A protein surface that combines acidic side chains, exposed backbone and small hydrophobic patches poses a mixed chemical problem: a binder must cover the nonpolar groups while compensating any polar group that it deprives of water. The site here was such a surface, formed by helices and a short loop of a cullin N-terminal domain-containing protein from Rotaria sp. Silwood1, and the binder was a nanobody. All structures and binding effects were computed, and only experiments could confirm them.

Target sequence: MLDIYKEYFEAPFVQDSAKFYQREATTFINENPINEYLRWVAQCLVDEENRIKSYLHPSTLEPILKILDNVLIRDNLDRILDEAEFLFNNSRNQGEHVSIIHSPIIALRIRFCALMPKQINVARSVL

Starting nanobody: EVQLVESGGGVVQPGGSLRLSCVASRIIDDLGRMAWYRQTPGNQRDWLATINRGGSSYYADSVKGRFTVSRDNAKNTVYLQMNSLRPEDTALYYCRDSERDYWGQGTLVTVSS

A model of the two together, with the target as the first chain:
Amino acid sequence: MLDIYKEYFEAPFVQDSAKFYQREATTFINENPINEYLRWVAQCLVDEENRIKSYLHPSTLEPILKILDNVLIRDNLDRILDEAEFLFNNSRNQGEHVSIIHSPIIALRIRFCALMPKQINVARSVL
Amino acid sequence: EVQLVESGGGVVQPGGSLRLSCVASRIIDDLGRMAWYRQTPGNQRDWLATINRGGSSYYADSVKGRFTVSRDNAKNTVYLQMNSLRPEDTALYYCRDSERDYWGQGTLVTVSS
């Protein structure tokens, strides 16, 4: 039963999620300040974890979190680091605009993505 | 009181060039994260380019290689250099400060064939 779930539901679901988040991330990061983008990323991580724990098999959590890290953070890492560092140096935008960048969860995931190269095995559609 | 004012729009032949300017009011001490958009009648505004406070720039695929955004912080001005213009570039062009959500009134660019 788990092999059927993984092949016929989980694999297509993960692939479709990657496409969805690629489109959403591209639009969001182009049109919004980086602190708003990072807040959205943090919310996506929470929402997907809660959805999987509530409605899906636990095996789906790791592949989805890898997709979110890859699509939302790693694929945009240079831009995130450039715009986040600049935001820290802008005294006019202190306060609530910079609080998400100091979030331990987001900071840790950004650092982890910088140290761990992309690990691609979730977009398998063959065999 | 207007915070952002675009200028430099006009009529140009296909393949031509224009440079748009966006000047911030002196009430704005500095430029934020600045962006250019365009809009045709009946459609939503399309994002074209962004330049952050540090000078890094990002472009929509539709204008990459043809348009260049730049900033002059001493003059509180952002520029959009538009090259190799096409009839489909005809639109009302807007400047935006995305950190403060300020918009200009727009400047019309017409590329006549």

Numbering runs sequentially along each chain, without an antibody scheme. In the starting model, the binder's Arg33, Trp47, Thr50 and Arg96 hydrogen-bonded to the target backbone between Ile29 and Asn32. Its second binding loop, CDR2, met the target's Arg79, Asp82 and Phe86. Each step was compared with the baseline, the best design up to that point.

Step 1 changed aspartate 29 to glutamine and arginine 33 to glutamate in CDR1, and tyrosine 58 to arginine in CDR2, for a predicted loss. The variant could not be placed reliably on the target. The binder's Arg33 had bonded to the target backbone and paired with Glu83, which a glutamate would probably repel, although the other replacements may also have contributed.

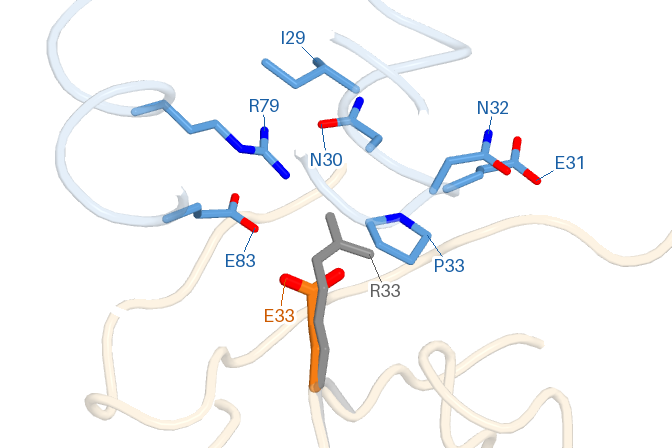
Arginine 33 to glutamate, overlaid on the earlier pose near target Ile29, Asn32 and Glu83, with the old side chain gray, the new one orange and target residues blue. In every panel, a dashed line is a polar contact in that particular model; some don't hold up in repeat predictions, and the text doesn't count them.

In step 2, aspartate 30 to serine, serine 56 to lysine and serine 98 to leucine gave a large predicted gain, and all three entered the baseline. In CDR3, Ser98 had only grazed the target, whereas Leu98 packed against its loop residues Asn32 and Pro33. Ser30 made only light contact, and Lys56 gave up a hydrogen bond to target Asp82. The pose shifted, and framework Tyr37 gained a bond to the backbone of target Glu31. Covering proline with a nonpolar side chain plausibly helped, but that effect was not isolated.

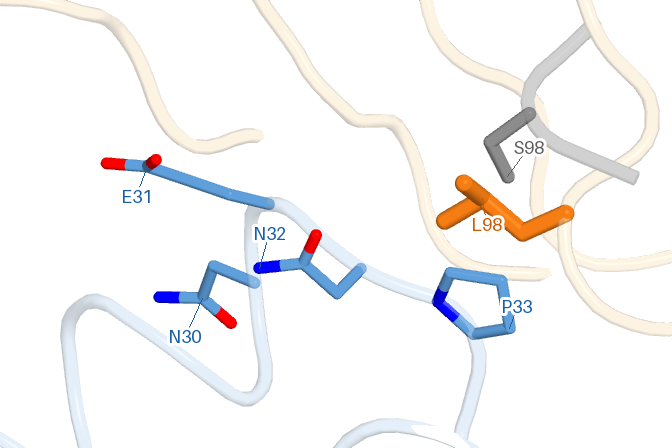
Serine 98 to leucine beside target Asn32 and Pro33.

Step 3 changed glutamate 99 to serine in CDR3 and produced a better predicted binder, which became the baseline. Glu99 had contacted the target's Ile34 and Leu87 but held its negative charge close to Glu83. Serine instead hydrogen-bonded to that glutamate and packed against Phe86, while the binder's Arg33 regained a salt bridge to Glu83 lost in the earlier shift. Exchanging repulsion for a hydrogen bond was the likely benefit.

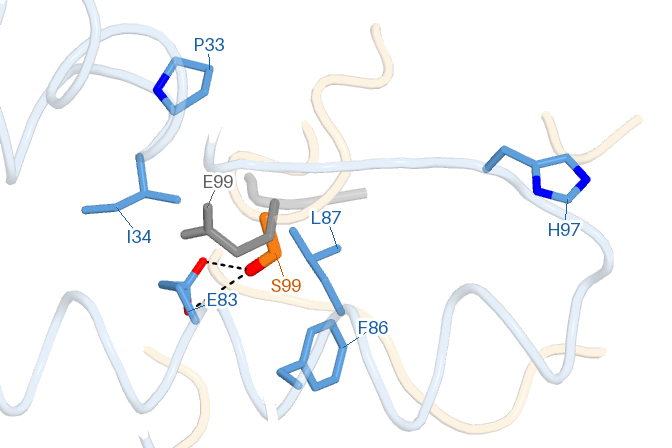
Glutamate 99 to serine among target Ile34, Glu83, Phe86 and Leu87.

Step 4 combined isoleucine 28 to threonine, aspartate 29 to asparagine and tyrosine 58 to tryptophan, and came out far behind in the prediction. Binder position 29 lost its hydrogen bond to target Asn93, and binder Arg96 lost a salt bridge to Glu36. However, position 28 remained peripheral and Trp58 added packing against target Arg79, so the contacts did not readily explain so large a loss.

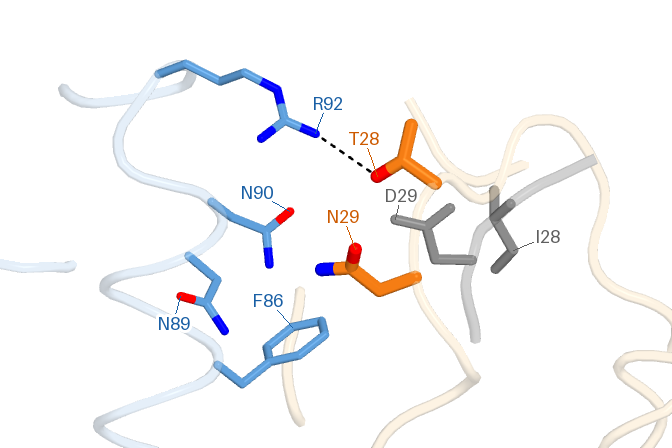
Aspartate 29 to asparagine and isoleucine 28 to threonine near target Asn89 and Asn90, with the old binder overlaid on the new pose.

Step 5, aspartate 101 to phenylalanine in CDR3, caused a large predicted loss. Asp101 had rested against target Pro33, close to the like charge of Glu36. Removing that charge might have seemed helpful, yet no convincing complex emerged. The aromatic ring may have been too bulky for this position.

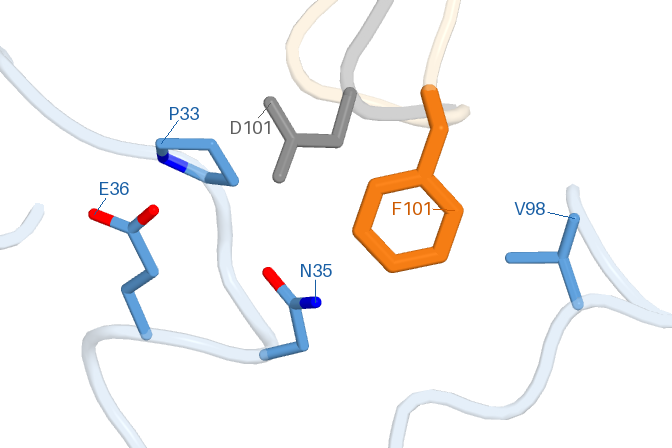
Aspartate 101 to phenylalanine, overlaid on the earlier pose near target Pro33 and Glu36.

Changing serine 30 to alanine, arginine 33 to isoleucine and arginine 96 to isoleucine in step 6 made a much poorer predicted binder, with no dependable pose. Arg33 had bonded to the target backbone at Ile29 and Asn32 and paired with Glu83, while Arg96 had paired with target Glu36. An isoleucine side chain can do neither, which offered a likely explanation without separating the replacements.

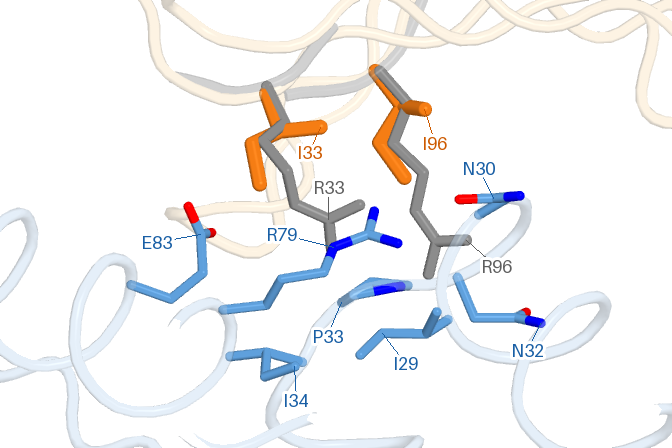
Arginines 33 and 96 to isoleucine, overlaid on the earlier pose near target Ile29, Asn32, Pro33 and Glu83.

Step 7 changed arginine 53 to glycine, leucine 98 to serine and serine 99 to aspartate, and the predicted loss was large. The variant's placement was uncertain. Glycine removed a side chain that had engaged target Asp82, Glu83 and Phe86, serine offered less cover for Pro33, and aspartate presumably returned a negative charge to the vicinity of Glu83.

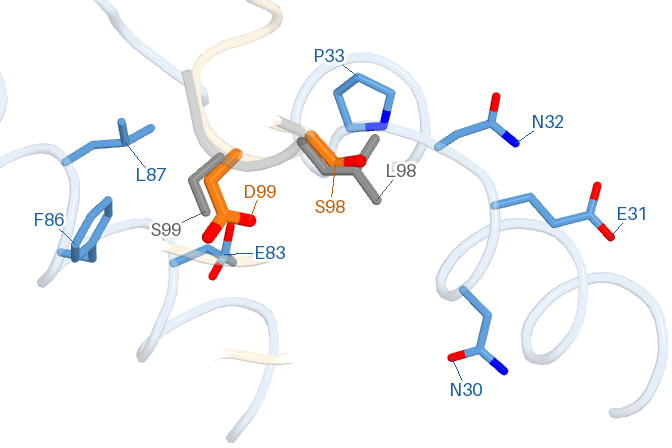
Leucine 98 to serine and serine 99 to aspartate, overlaid on the earlier pose near target Pro33, Glu83 and Phe86.

With aspartate 29 to glutamate, leucine 98 to serine and serine 99 to tyrosine, step 8 fell far behind in the prediction. The old residues had contacted the target's Asn93, Pro33 and Glu83, respectively, and no trustworthy arrangement was found for the new ones. Shrinking one CDR3 side chain while enlarging its neighbor may have spoiled the fit.

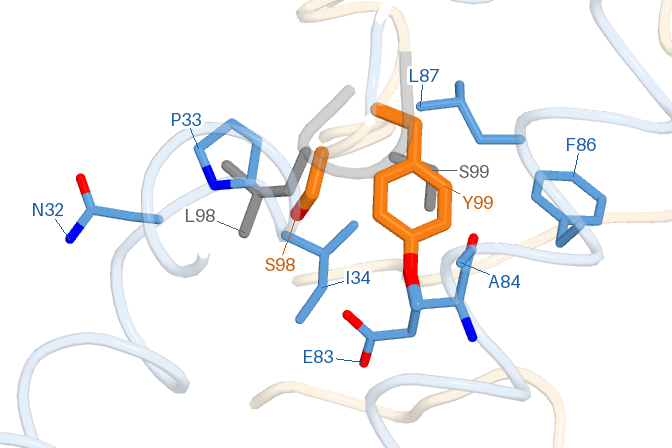
Serine 99 to tyrosine and leucine 98 to serine near target Pro33, Glu83 and Phe86.

Step 9 brought tyrosine 58 to threonine, leucine 98 to serine and arginine 100 to leucine, giving a much poorer predicted binder. Thr58 and Ser98 merely brushed the target where their predecessors had packed against Asn30, Asn32 and Pro33. The binder's Leu100 kept contact with target Phe86 and reached His97, but forfeited a salt bridge to Glu96. Reduced packing and lost charge pairing could both have mattered.

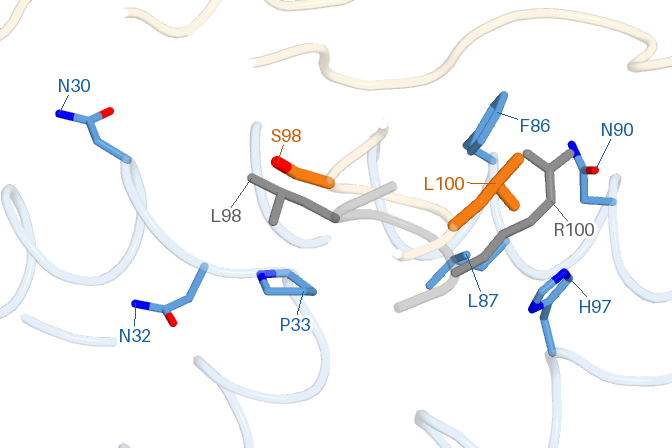
Arginine 100 to leucine and leucine 98 to serine near target Pro33, Phe86 and His97.

Step 10, glycine 54 to arginine in CDR2, left the prediction essentially unchanged and was not retained. Glycine had made no lasting contact, whereas arginine formed a salt bridge with target Asp82. Such a pair may return little more than it costs to desolvate the charges and immobilize a long side chain.

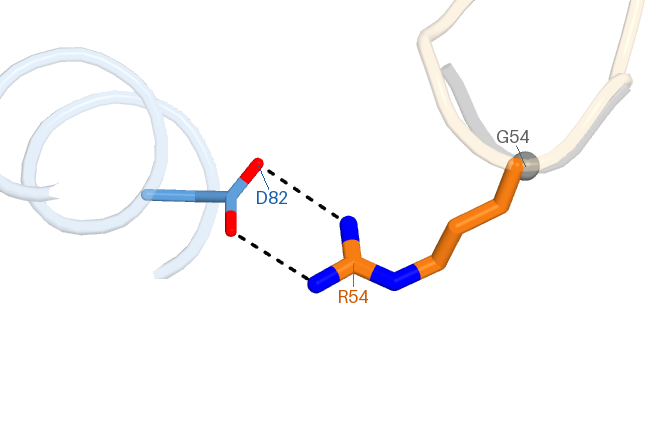
Glycine 54 to arginine beside target Asp82.

In step 11, asparagine 52 to threonine, arginine 53 to isoleucine and glycine 54 to arginine came out ahead in the prediction and were carried forward together. Ile53 gave up salt bridges to target Asp82 and Glu83 but packed against Glu83 and Phe86. Arg54 took over the pairing with Asp82, and position 52 still scarcely reached the target. Since Arg54 alone had been neutral, the gain may have come from a division of labor, with one residue supplying nonpolar surface and its neighbor the charge.

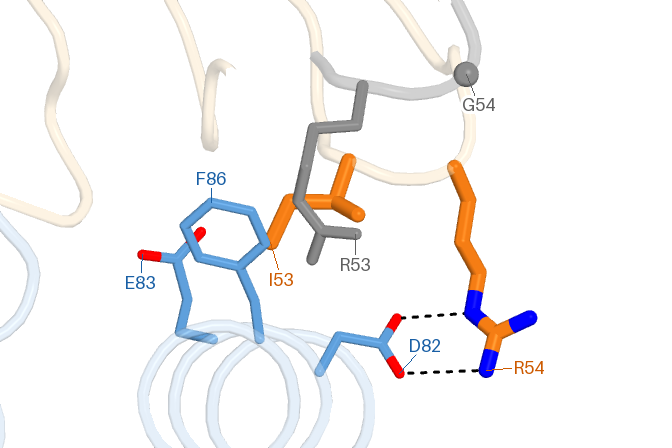
Arginine 53 to isoleucine and glycine 54 to arginine beside target Asp82, Glu83 and Phe86.

Step 12 changed glycine 32 to asparagine, serine 99 to asparagine and tyrosine 102 to arginine, at a large predicted loss. Gly32 had lain at the edge of target Phe86, while Ser99 and Tyr102 had hydrogen-bonded to the target's Glu83 and Glu96. Crowding near Phe86 was possible, but the variant's pose was too uncertain to show it.

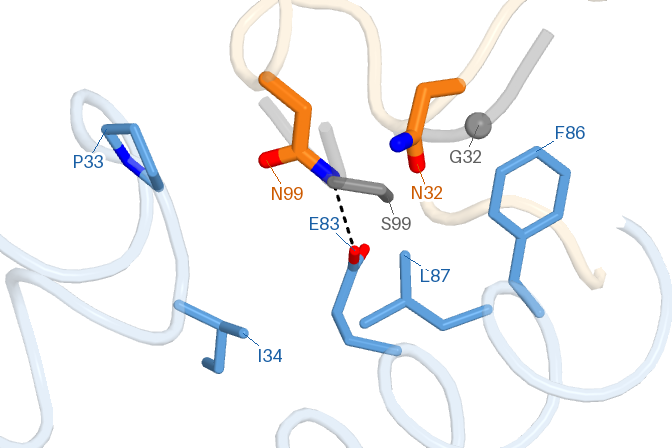
Serine 99 and glycine 32 to asparagine near target Glu83 and Phe86.

Step 13 changed only serine 99 to asparagine and yielded a much poorer predicted binder. Asparagine preserved the hydrogen bond to target Glu83 and the packing against Phe86. Elsewhere, however, binder Leu98 lost a backbone-to-backbone hydrogen bond with target Ile34, and binder Ser30 lost its bond to Asn90. The larger side chain probably displaced its surroundings, consistent with the poorer showing of every design with a residue larger than serine here.

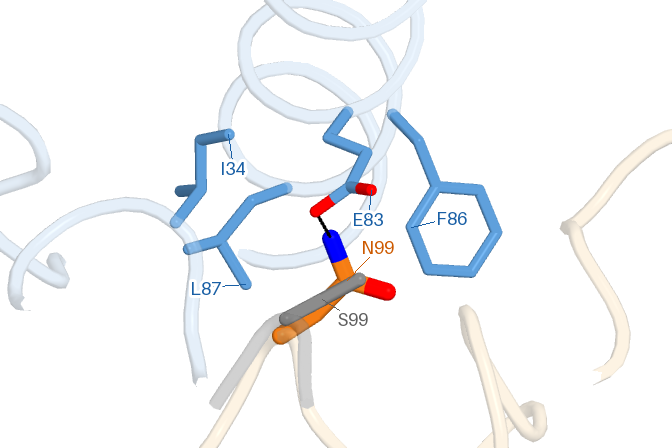
Serine 99 to asparagine among target Ile34, Glu83, Phe86 and Leu87.

Arginine 33 to alanine, serine 99 to aspartate and aspartate 101 to isoleucine put step 14 far behind in the prediction. No well-defined complex was obtained. The replacements removed both of the binder's polar partners for target Glu83, probably set a like charge beside it, and altered a residue that had rested against target Pro33.

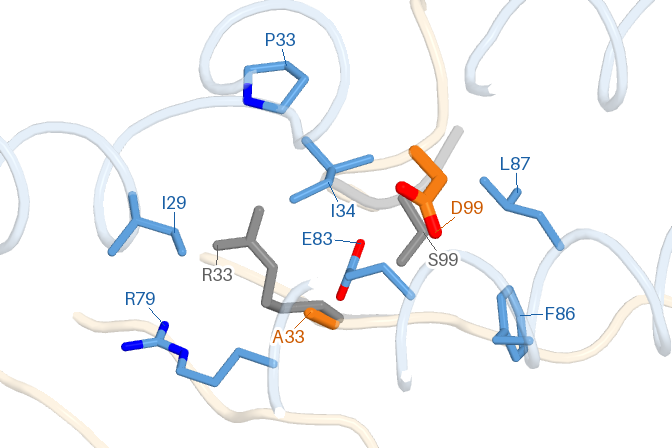
Serine 99 to aspartate and arginine 33 to alanine, overlaid on the earlier pose near target Ile29, Glu83 and Phe86.

Step 15, tyrosine 102 to phenylalanine at the end of CDR3, came out about level in the prediction, so the baseline kept tyrosine. Without its hydroxyl, the residue lost its hydrogen bond to target Glu96 and made no persistent contact. That bond apparently contributed little, perhaps because water could serve equally well.

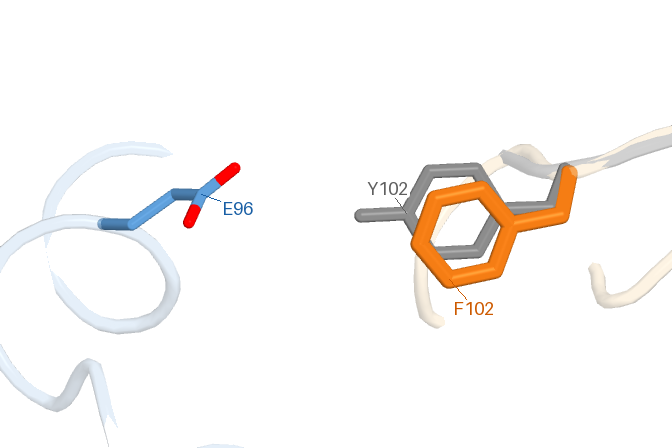
Tyrosine 102 to phenylalanine near target Glu96.

Step 16 combined glycine 32 to glutamate, threonine 50 to lysine and arginine 54 to glutamine, for a large predicted loss and no reliable binding geometry. Thr50 had bonded to the backbone of target Asn30, where a long lysine might not fit. Glutamine could not reproduce the salt bridge to target Asp82, and glutamate added negative charge near an already acidic surface.

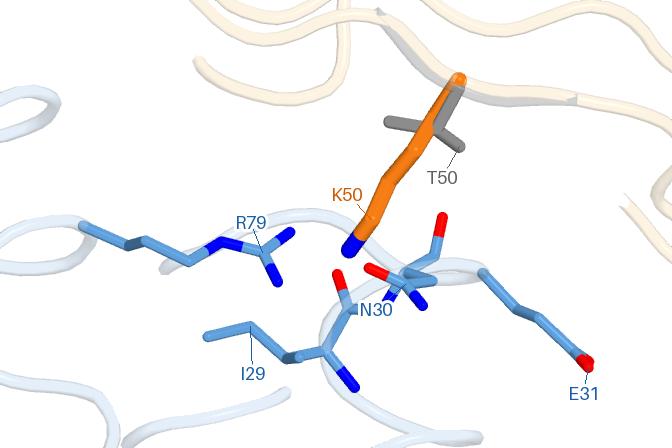
Threonine 50 to lysine, overlaid on the earlier pose near target Asn30 and Arg79.

Step 17 changed isoleucine 53 to arginine, leucine 98 to serine and serine 99 to asparagine, and gave a far poorer predicted binder whose position was unresolved. It withdrew nonpolar side chains from the target's Phe86 and Pro33. Asn99 had already been damaging alone, so the cost of the other two replacements could not be judged.

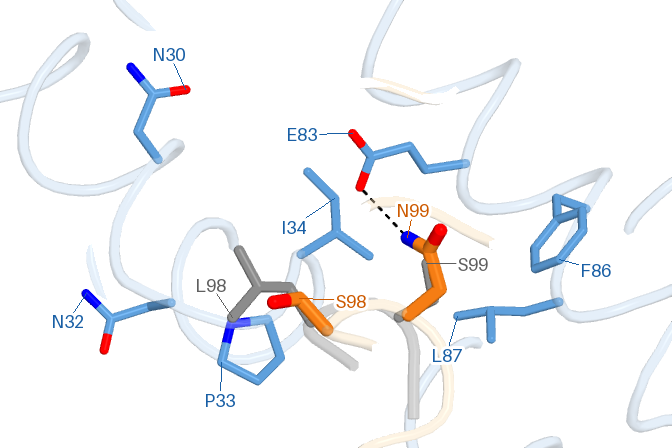
Serine 99 to asparagine and leucine 98 to serine near target Pro33, Ile34 and Glu83.

The best design was therefore that of step 11, a far better predicted binder than the starting nanobody, with a confidently modelled interface. Its new residues were Ser30, Thr52, Ile53, Arg54, Lys56, Leu98 and Ser99.

Final sequence: EVQLVESGGGVVQPGGSLRLSCVASRIIDSLGRMAWYRQTPGNQRDWLATITIRGKSYYADSVKGRFTVSRDNAKNTVYLQMNSLRPEDTALYYCRDLSRDYWGQGTLVTVSS

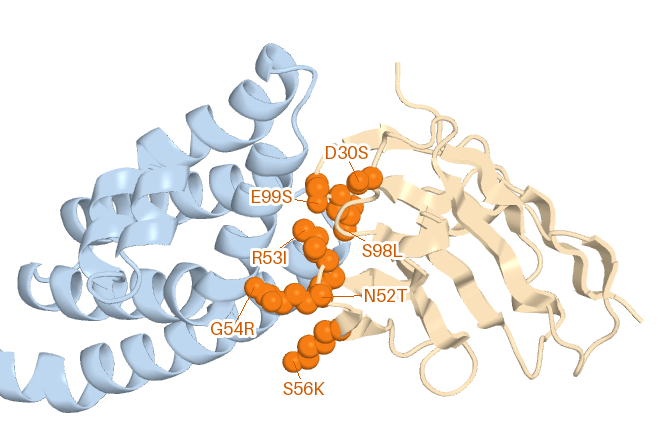
The whole final complex, with the target pale blue, the binder pale orange and side chains that differ from the start as orange spheres.

Taken together, the predictions favored a binder that held two parts of this target at once. Along the target's Ile29 to Ile34, they favored hydrogen bonds to the backbone, supplied by the binder's Arg33, Tyr37, Trp47, Thr50 and the main chain of Leu98, with Leu98, Arg96 and Asp101 packed around target Pro33. On the helix bearing target Asp82, Glu83 and Phe86, they favored a nonpolar residue at binder position 53 together with a positive one at 54, alongside the retained Arg33 and Arg100. The clearest single preference was for a small, neutral hydrogen-bonding residue, serine, at binder position 99.

The predictions disfavored larger or acidic side chains at binder position 99 and phenylalanine at 101. Designs that gave up Arg33 or Leu98 also fell behind, though always with other replacements present. An added salt bridge or a lost hydrogen bond could leave predicted binding unchanged, suggesting that close fit and compatible charge at the center of the site mattered most.